The target is a ribosomal protein S18 acetylase RimI-like enzyme from Gammaproteobacteria.

Target sequence: MEYGLRQATEDDYEFCYDLTKQNMYDLFCRHWGGWVDSEFRKGFVIENIQILLVHGQRIGYFCCKVSEDSIYIDNLQIASRYQGRGIGGKILSDFLDRHRDTVIKLTTFVDNPAAKLYERLDFQVVEKNGPTIKMEKNLTRLCRAPTSNAGEH

Starting binder sequence: MEKEELKKALRKARVEHMRGGNNAADPSMTHKEFVKMLYEVGFISKEEYEELEKYSKEELKELLREVVKEN

The predicted pose of the binder on its target:
């Protein structure tokens, strides 16, 4: 499935908020006792967010933190009608291909089923810290191509 | 651990859970499984987890309602 990415702007806040609420509201009501609208604003750092587009329509967002020598993957939210189609794995695979010259990091829980996907994409466990694991995809030995610069967008 | 301290920790954990998506939660979890998951993924400390384990289901529901109401 073909998708696009662009940098988020403040005009995307309502979309990101609505999507996150759509995906998580029932879980928060069930397990946390309710949903508090202002909590999303506290985590909305526009510089870290890219908007996912399919056929010109916003379908999700991807959040990562870029530092000098690594990138940390924070969140990927996809509209429910696009879930289960492998698009999340494709977005992640393409992201890794674009950033072959940068160490990519994430944190997940010990028994997360998605850990098998991360391992297939060459992430390795580098630390266990209680219930979480930190995973890293290290630089390929041969890859330092100028065209794979992390600042492409 | 004081109740207000625990509520503060829970408010922080809510933001962390919302930011990280729903990867660490199953809607069918019992309240005990949910609290254990929060500890396993690092959203709450061992001390906070041990305090929350002392709560019955009804006590935990009331605590979380207080967190939501006061937030």
């Amino acid at each position: 499935m073909e998708y696009g990415l662009r940098q988020a702007t403040e005009d995307d806040y309502e979309f990101c908020y609505d999507l996150t609420k759509q995906n998580m509201y029932d879980l928060f009501c069930r397990h946390w006792g309710g949903w508090v609208d202002s909590e999303f604003r506290k985590g909305f750092v526009i510089e870290n967010i890219q908007i996912l587009l399919v056929h010109g329509q916003r379908i999700g967002y991807f959040c990562c933190k870029v530092s000098e020598d690594s990138i940390y993957i924070d969140n990927l939210q996809i509209a429910s009608r696009y879930q289960g189609r492998g698009i999340g794995g494709k977005i992640l695979s393409d992201f890794l291909d674009r950033h072959r010259d940068t160490v990519i990091k994430l944190t997940t829980f010990v028994d997360n089923p998605a850990a098998k996907l991360y391992e297939r994409l060459d992430f390795q466990v580098v630390e266990k810290n209680g219930p979480t694991i930190k995973m890293e995809k290290n630089l390929t030995r041969l890859c330092r191509a100028p065209t794979s610069n992390a600042g492409e967008h | 651990m004081e109740k207000e301290e625990l509520k503060k920790a829970l408010r922080k954990a809510r933001v962390e859970h919302m930011r990280g998506g729903n990867n660490a939660a199953d809607p069918s979890m019992t309240h005990k499984e949910f609290v254990k998951m929060l500890y396993e993924v690092g959203f709450i400390s061992k001390e906070e987890y041990e305090e929350l384990e002392k709560y019955s289901k009804e006590e935990l529901k009331e605590l979380l309602r207080e967190v939501v109401k006061e937030n």

All structures and effects described here were computed, with each predicted complex judged at its binding interface, and nothing was measured in the laboratory.

Predicted binding after the swaps D26E and P27V was far worse than that of the starting design, which served as the first reference and stayed in place. Both residues sat in the loop after the binder's helix 1. The backbone of D26 had bonded to the target's H31, and E26 kept that bond while adding packing on L27 and F109. P27 had offered backbone hydrogen bonds to R30 and H31; V27 kept only the one to R30 and packed on L27. Elsewhere, the side chain of R14 lost its bond to the backbone of W32. One likely factor is that valine holds a loop less rigidly than proline, but the two swaps were not separated.

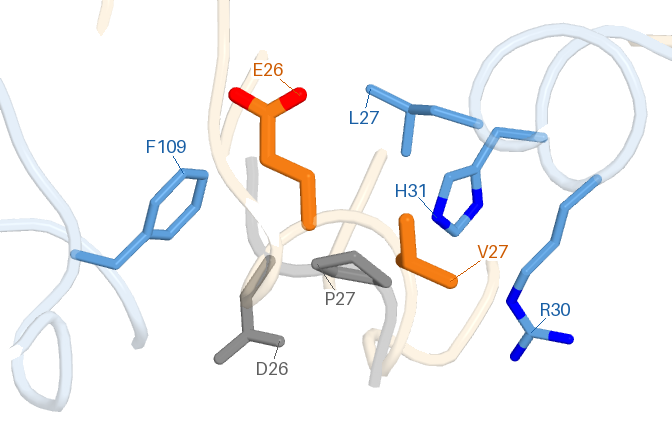
D26E and P27V, with the old binder laid onto the new pose, near target L27, R30, H31 and F109; old side chains are gray, new ones orange and target residues blue. Throughout, dashed lines are the polar contacts of just the one model drawn; only those that persist from model to model count as bonds in the text.

The binder with F34N was a far weaker predicted hit than the reference, which was kept. F34, on helix 2, had packed on the target's H31 and W32. N34 instead made a side-chain hydrogen bond to the backbone of H31 and no longer packed on W32. This was a single swap, so the effect belongs to it: presumably one polar contact could not repay the loss of an aromatic ring from a greasy patch.

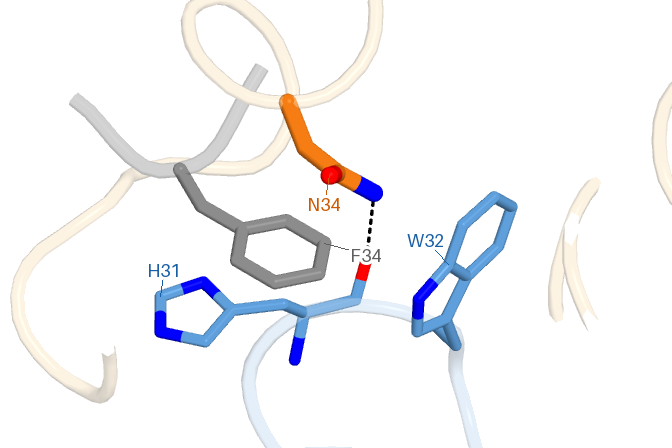
F34N beside target H31 and W32.

The R14K, F34L form of the binder was predicted to grip the target far less tightly, and the reference stayed. R14, on helix 1, had packed on F28, W32 and E39, formed a salt bridge with E39 and bonded through its side chain to the backbones of W32 and G34. F34 had covered H31 and W32. The mutant's placement was too uncertain to read new contacts. Lysine keeps the positive charge but has fewer hydrogen-bonding groups than arginine, which may have mattered; the share due to F34L is unknown.

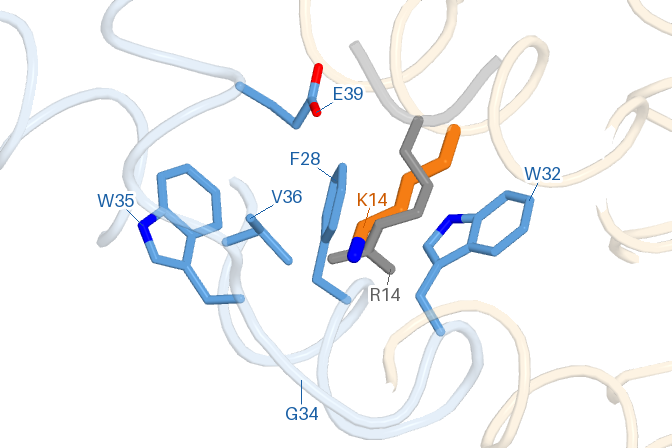
R14K near target F28, W32, G34, W35, V36 and E39.

Predicted binding with H17L, G20N and N22P worsened by a large margin, so nothing was carried forward. H17, on helix 1, had packed on F28 and hydrogen-bonded to W32. G20, at the end of that helix, and N22, in the following loop, had only grazed the target, near D74 and N75 and near N23 and M24 respectively. No dependable pose emerged. Leucine's side chain cannot hydrogen-bond to W32, a plausible cost, but three swaps came together and none can be singled out.

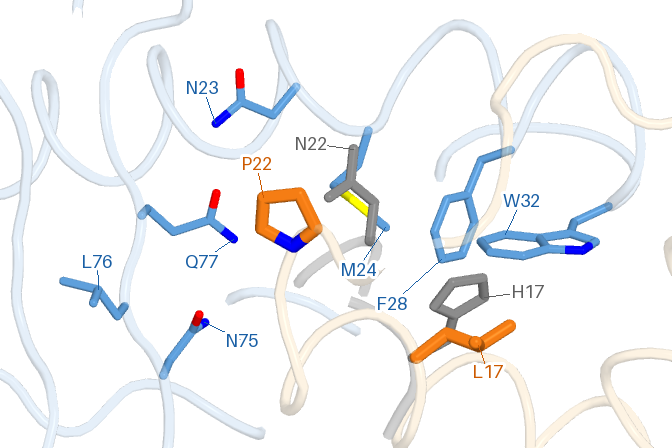
N22P and H17L near target N23, M24, F28, W32, N75, L76 and Q77.

Computed M18I versus the reference: a positive outcome for binding, and I18 entered the new reference. M18 sat on helix 1, packed on F28, W35, E39 and F40, and I18 touched the same four residues. Nearby, V15 gained packing on K42, while the backbone of P27 lost its bonds to R30 and H31. Both side chains are hydrophobic, and the contacts do not explain the gain.

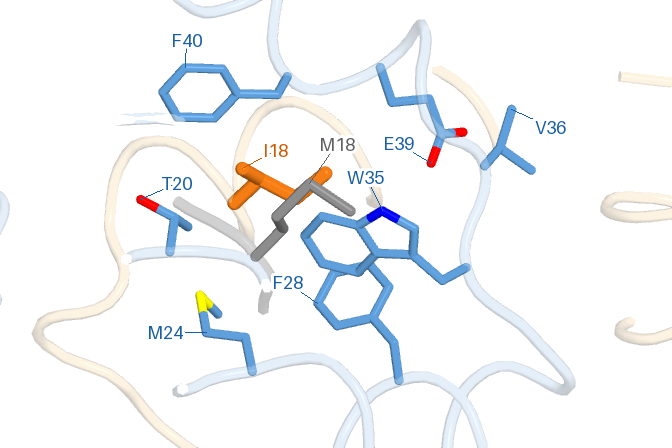
M18I near target T20, M24, F28, W35, V36, E39 and F40.

The predicted affinity of the binder for the target following I18M and K57E, measured against the new reference, decreased strongly, and I18 was retained. M18 again packed on F28, W35, E39 and F40. Position 57, on helix 4, had no steady contact with the target before or after. R14 lost its side-chain bond to the backbone of W32, and V15 lost K42, while the backbone of P27 regained R30. These small shifts hardly account for so large a drop.

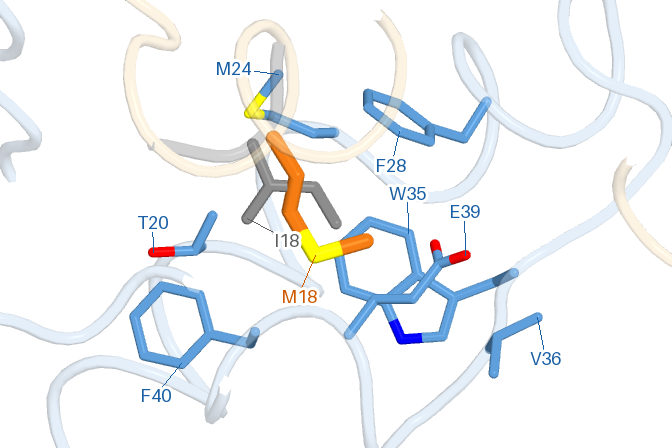
I18M near target T20, M24, F28, W35, V36, E39 and F40.

Predicted binding after G20S was on par with that of the reference, which did not change. Position 20 lay at the end of helix 1, and both glycine and serine made only light contact with D74 and N75. Serine is small, so it probably fitted without disturbing its neighbors.

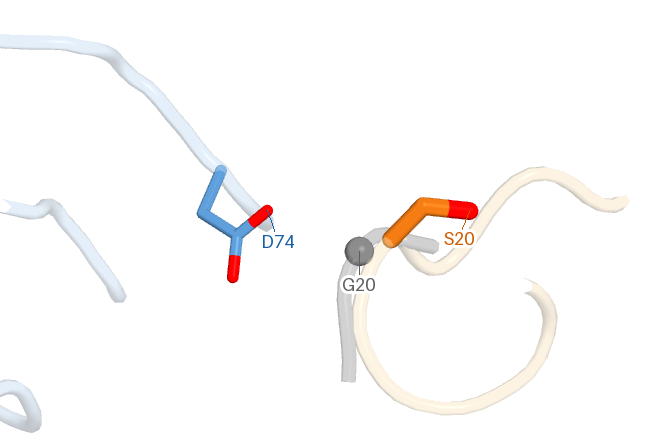
G20S beside target D74.

With H17Y, R19A and N71Q, the binder was a far weaker predicted hit than the reference, which stayed. H17 had packed on L27 and F28 and bonded to W32; Y17 spread over M24, L27, F28 and W32 but lost the hydrogen bond. R19, also on helix 1, had paired with D74 despite lying near the like-charged K65, and its backbone had bonded to N75. A19 kept only light contact there. Q71, at the binder's tail, still packed on V36 and bonded to E39. Alanine cannot form a salt bridge, one possible cost among three entangled swaps.

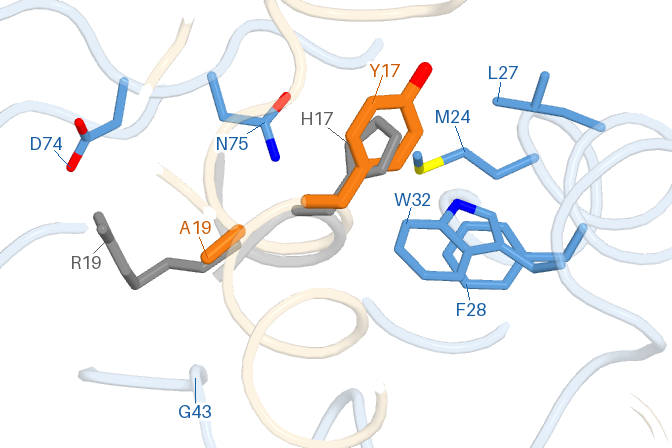
H17Y and R19A near target M24, L27, F28, W32, G43, D74 and N75.

The I18M, M29K, M37F form was predicted to grip the target far less tightly, leaving the reference as it was. I18 had covered F28, W35, E39 and F40. M29, in the loop before helix 2, had lightly touched H31, F109 and P131, and M37, on helix 2, had packed on F109. The new complex was poorly resolved, so its contacts cannot say which swap did the harm. K29 did put a charge where a hydrophobic side chain had been, which may have been unwelcome.

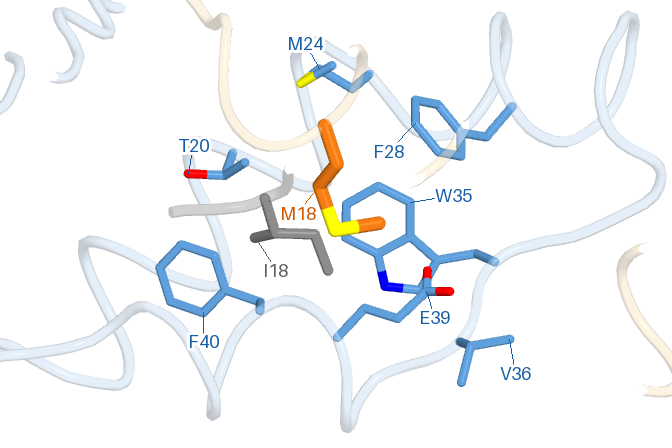
I18M near target T20, M24, F28, W35, V36, E39 and F40.

Predicted binding with L10D worsened greatly, and L10 was kept. This helix 1 residue had packed on the target's W32. The mutant gave no trustworthy pose, but it was a single swap, so the loss can be assigned to it. An acidic side chain is probably a poor substitute for a greasy one against tryptophan.

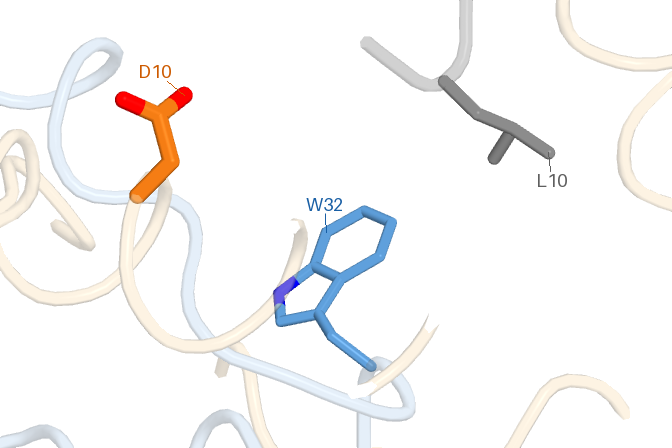
L10D, with the variant laid onto the earlier design's pose, beside target W32.

Computed H17F versus the reference: a plainly negative outcome for binding, and H17 remained. H17 had packed on L27 and F28 and hydrogen-bonded to W32. F17 packed on M24, L27, F28 and W32, a wider contact, yet phenylalanine's side chain cannot make the hydrogen bond, and that probably counted against it. L10 also lost its packing on W32, and D26 lost its backbone bond to H31. Here the swap stood alone, unlike H17L and H17Y.

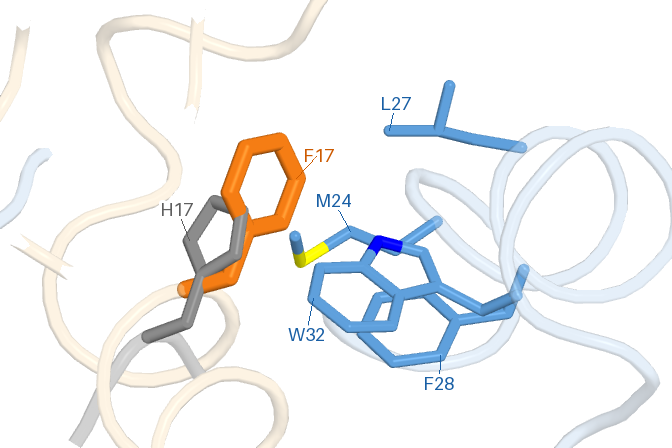
H17F near target M24, L27, F28 and W32.

Predicted affinity for the target following G20K and E40Q fell far below that of the reference, which stayed. K20, at the end of helix 1, formed a new salt bridge with D74, where glycine had made only light contact. On helix 2, E40 had packed on N129, while Q40 packed on P131. Nothing in these contacts explains the large loss, and the two swaps cannot be told apart. The lesson is modest: an added salt bridge did not guarantee a better prediction.

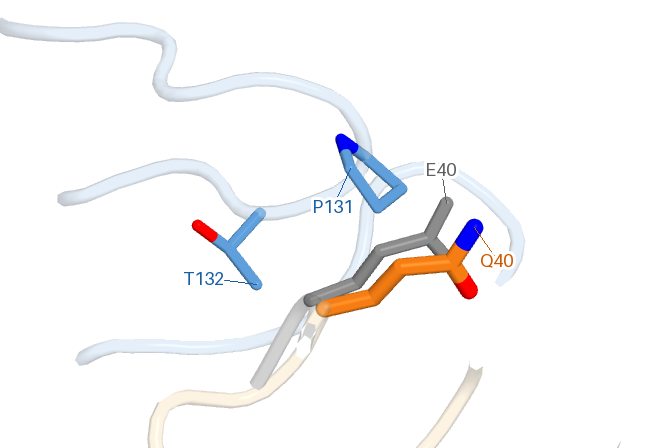
E40Q, with the old binder laid onto the new pose, near target P131 and T132.

Predicted binding after I18T and G21D was far worse than that of the reference, and neither swap was kept. I18 had packed on F28, W35, E39 and F40; G21, in the loop after helix 1, had brushed M24, D74, N75 and Q77. The new arrangement could not be read with confidence. Threonine is more polar than isoleucine or methionine, so it may suit this pocket less, though D21, a negative charge placed near D74, could equally have contributed.

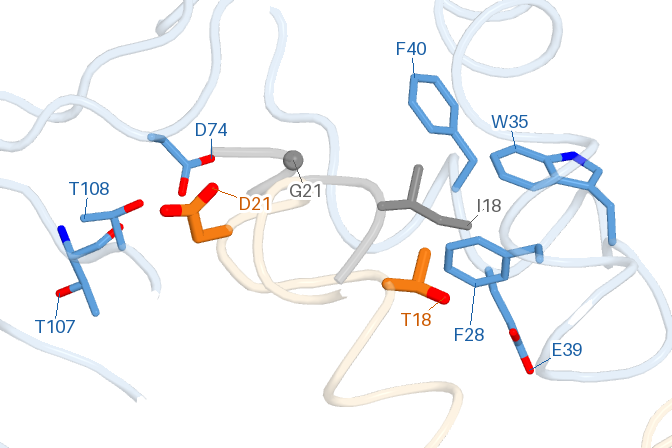
I18T and G21D near target F28, W35, E39, F40, D74, T107 and T108.

The binder with V15N and V68M was a far weaker predicted hit than the reference, which was unchanged. V15, on helix 1, had packed on E39 and K42, and V68, on helix 4, had packed on G34 and V36. The mutant's pose was unreliable. Asparagine is more polar than valine and may have packed less well, but methionine's larger bulk at 68 is just as open to suspicion.

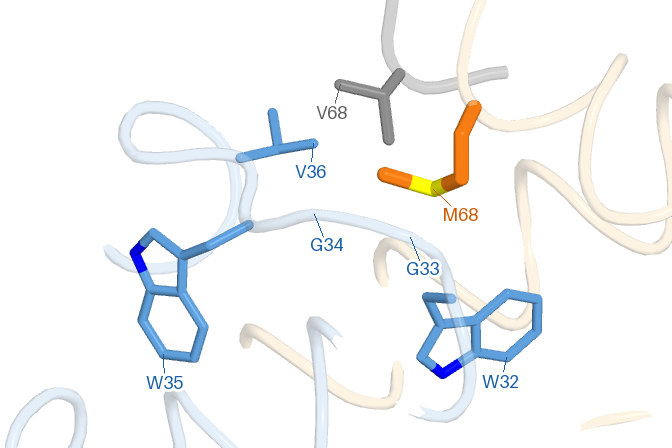
V68M near target W32, G33, G34, W35 and V36.

The I18M, N22P, E40F form was predicted to grip the target more tightly, and all three swaps joined the new reference. M18 kept I18's contacts with F28, W35, E39 and F40. P22, in the loop, now packed on M24, where N22 had only grazed N75 and N112. The largest change was on helix 2: E40 had touched N129 alone, whereas F40 packed on E127, K128, N129, T132, I133 and K134, and its backbone bonded to K134. K36 also reached N129. The broad aromatic side chain probably helped by covering more surface, but the gain belongs to the set.

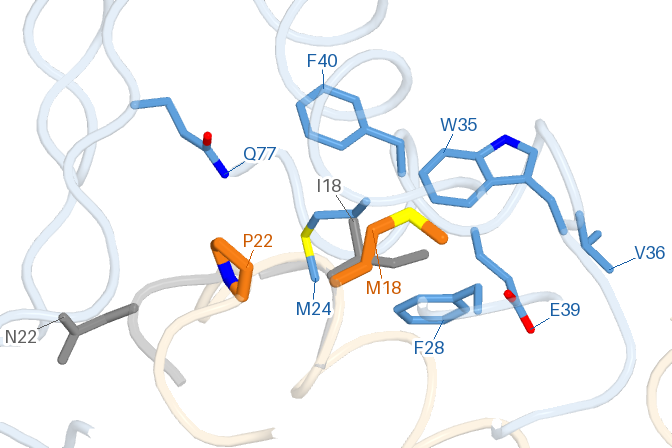
I18M and N22P near target M24, F28, W35, V36, E39, F40 and Q77.

Predicted binding with R14M and P27Q worsened sharply, and the reference was kept. R14 had packed on F28, W32 and E39, paired with E39 and bonded through its side chain to the backbone of G34. P27 had packed on R30 and bonded to it through its backbone. The new contacts were too uncertain to describe. Methionine has no charge to pair with E39, a likely loss, although P27Q may have shared in the damage.

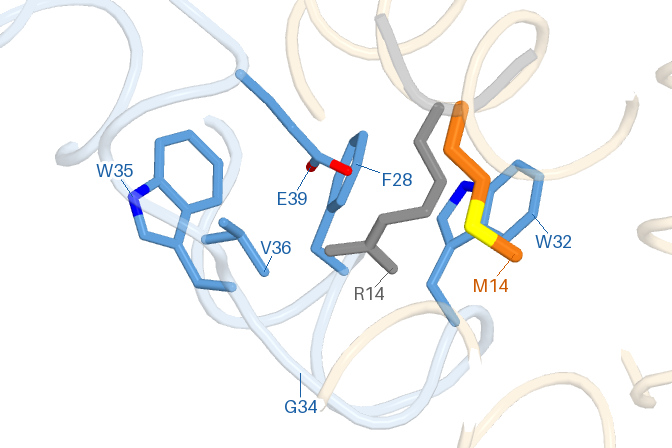
R14M, with the variant laid onto the earlier design's pose, near target F28, W32, G34, W35, V36 and E39.

Computed V15L and L38E versus the reference: a strongly negative outcome for binding, with no change of reference. L15 still packed on E39 but lost K42. On helix 2, E38 stayed against W32, where L38 had been. P22 moved from M24 to F109, and the backbone of D26 lost its bond to H31. A charged side chain against tryptophan is a probable weakness, but V15L was never tested apart from it.

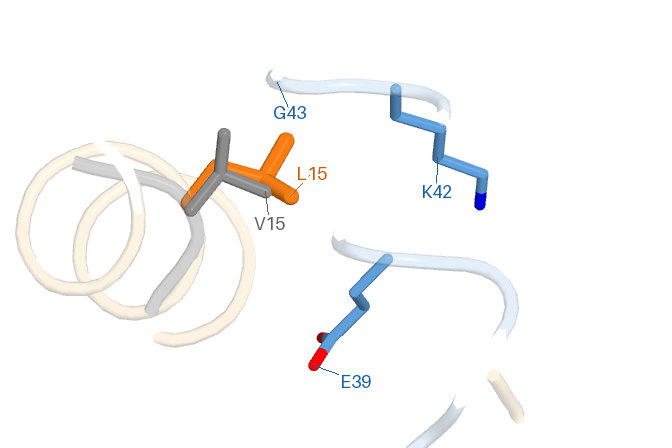
V15L near target E39, K42 and G43.

Predicted affinity for the target following R19Q and A24L increased over that of the reference, and both swaps were carried forward. R19 had paired with D74 while sitting near the like-charged K65. Q19 gave up that pairing, packed on G43, bonded through its side chain to the backbone of G43 and kept its own backbone bond to N75. In the loop, A24 had made a backbone bond to T132; L24 packed on T107 instead. P22 gained Q77, and the backbone of N23 bonded to T108. Neutral glutamine perhaps suited this mixed-charge spot, but A24L may have supplied some or all of the gain.

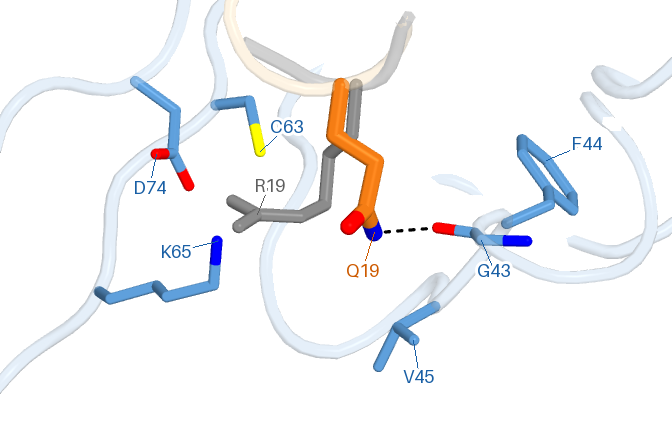
R19Q near target G43, F44, V45, C63, K65 and D74.

Predicted binding after G21T and E33V was far worse than that of the reference, which stood. T21, in the loop, gained a side-chain bond to the backbone of D74. On helix 2, E33 had packed on P131, and V33 had no steady contact. Q19 lost its bond to G43, and N23 lost its backbone bonds to T108 and F109. Threonine is bulkier than glycine and may have disturbed this tight turn of contacts, but E33V came with it.

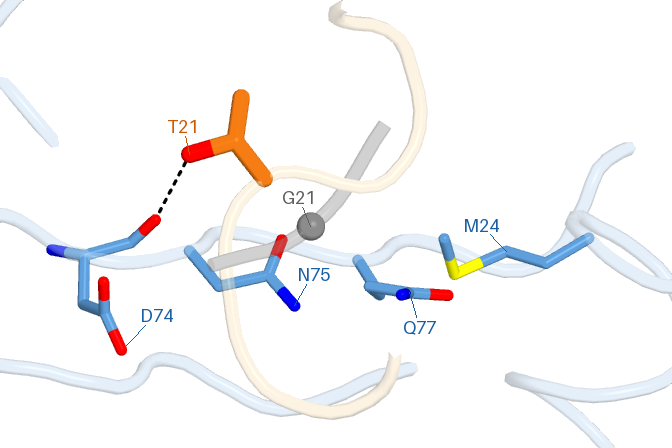
G21T near target M24, D74, N75 and Q77.

The best design overall was therefore the one carrying N22P, E40F, R19Q and A24L, with methionine back at position 18. It was predicted to bind far better than the start.

Final binder sequence: MEKEELKKALRKARVEHMQGGPNLADPSMTHKEFVKMLYFVGFISKEEYEELEKYSKEELKELLREVVKEN

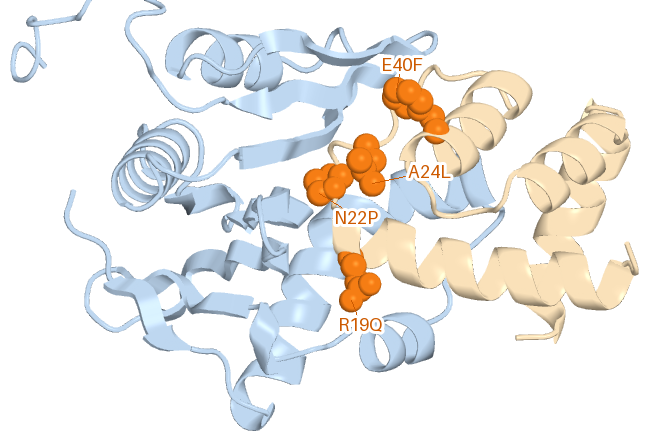
The whole final complex, with the target in pale blue, the binder in pale orange and the side chains that differ from the start as orange spheres.

What, then, did the predictions favor against this target? First, a greasy cluster over W32, built from L10, A13, F34, L38 and L64. L10D and F34N each failed badly alone, so polar or acidic side chains are best avoided at 10 and 34; L38E pointed the same way, but in company.

Beside that cluster, H17 combined packing on F28 with a hydrogen bond to W32, and the lone H17F swap showed that more aromatic contact was no substitute. R14 paired with E39, and both mutants lacking it did far worse, though each carried a second swap. Position 18 wants a hydrophobic side chain against F28, W35 and F40. Isoleucine beat methionine in the starting design, yet methionine also served in the best one, so the choice seems to depend on its surroundings.

At the other end, a large aromatic such as F40 appeared to suit the patch from E127 to K134, while Q19, P22 and L24 went with better predictions around G43, M24, Q77 and T107. These gains came in groups, so their individual worth is unproven. Position 20 tolerated serine. Changes at 15, 21, 26, 27 and 33 appeared only in poor combinations, which advises caution there rather than a firm rule.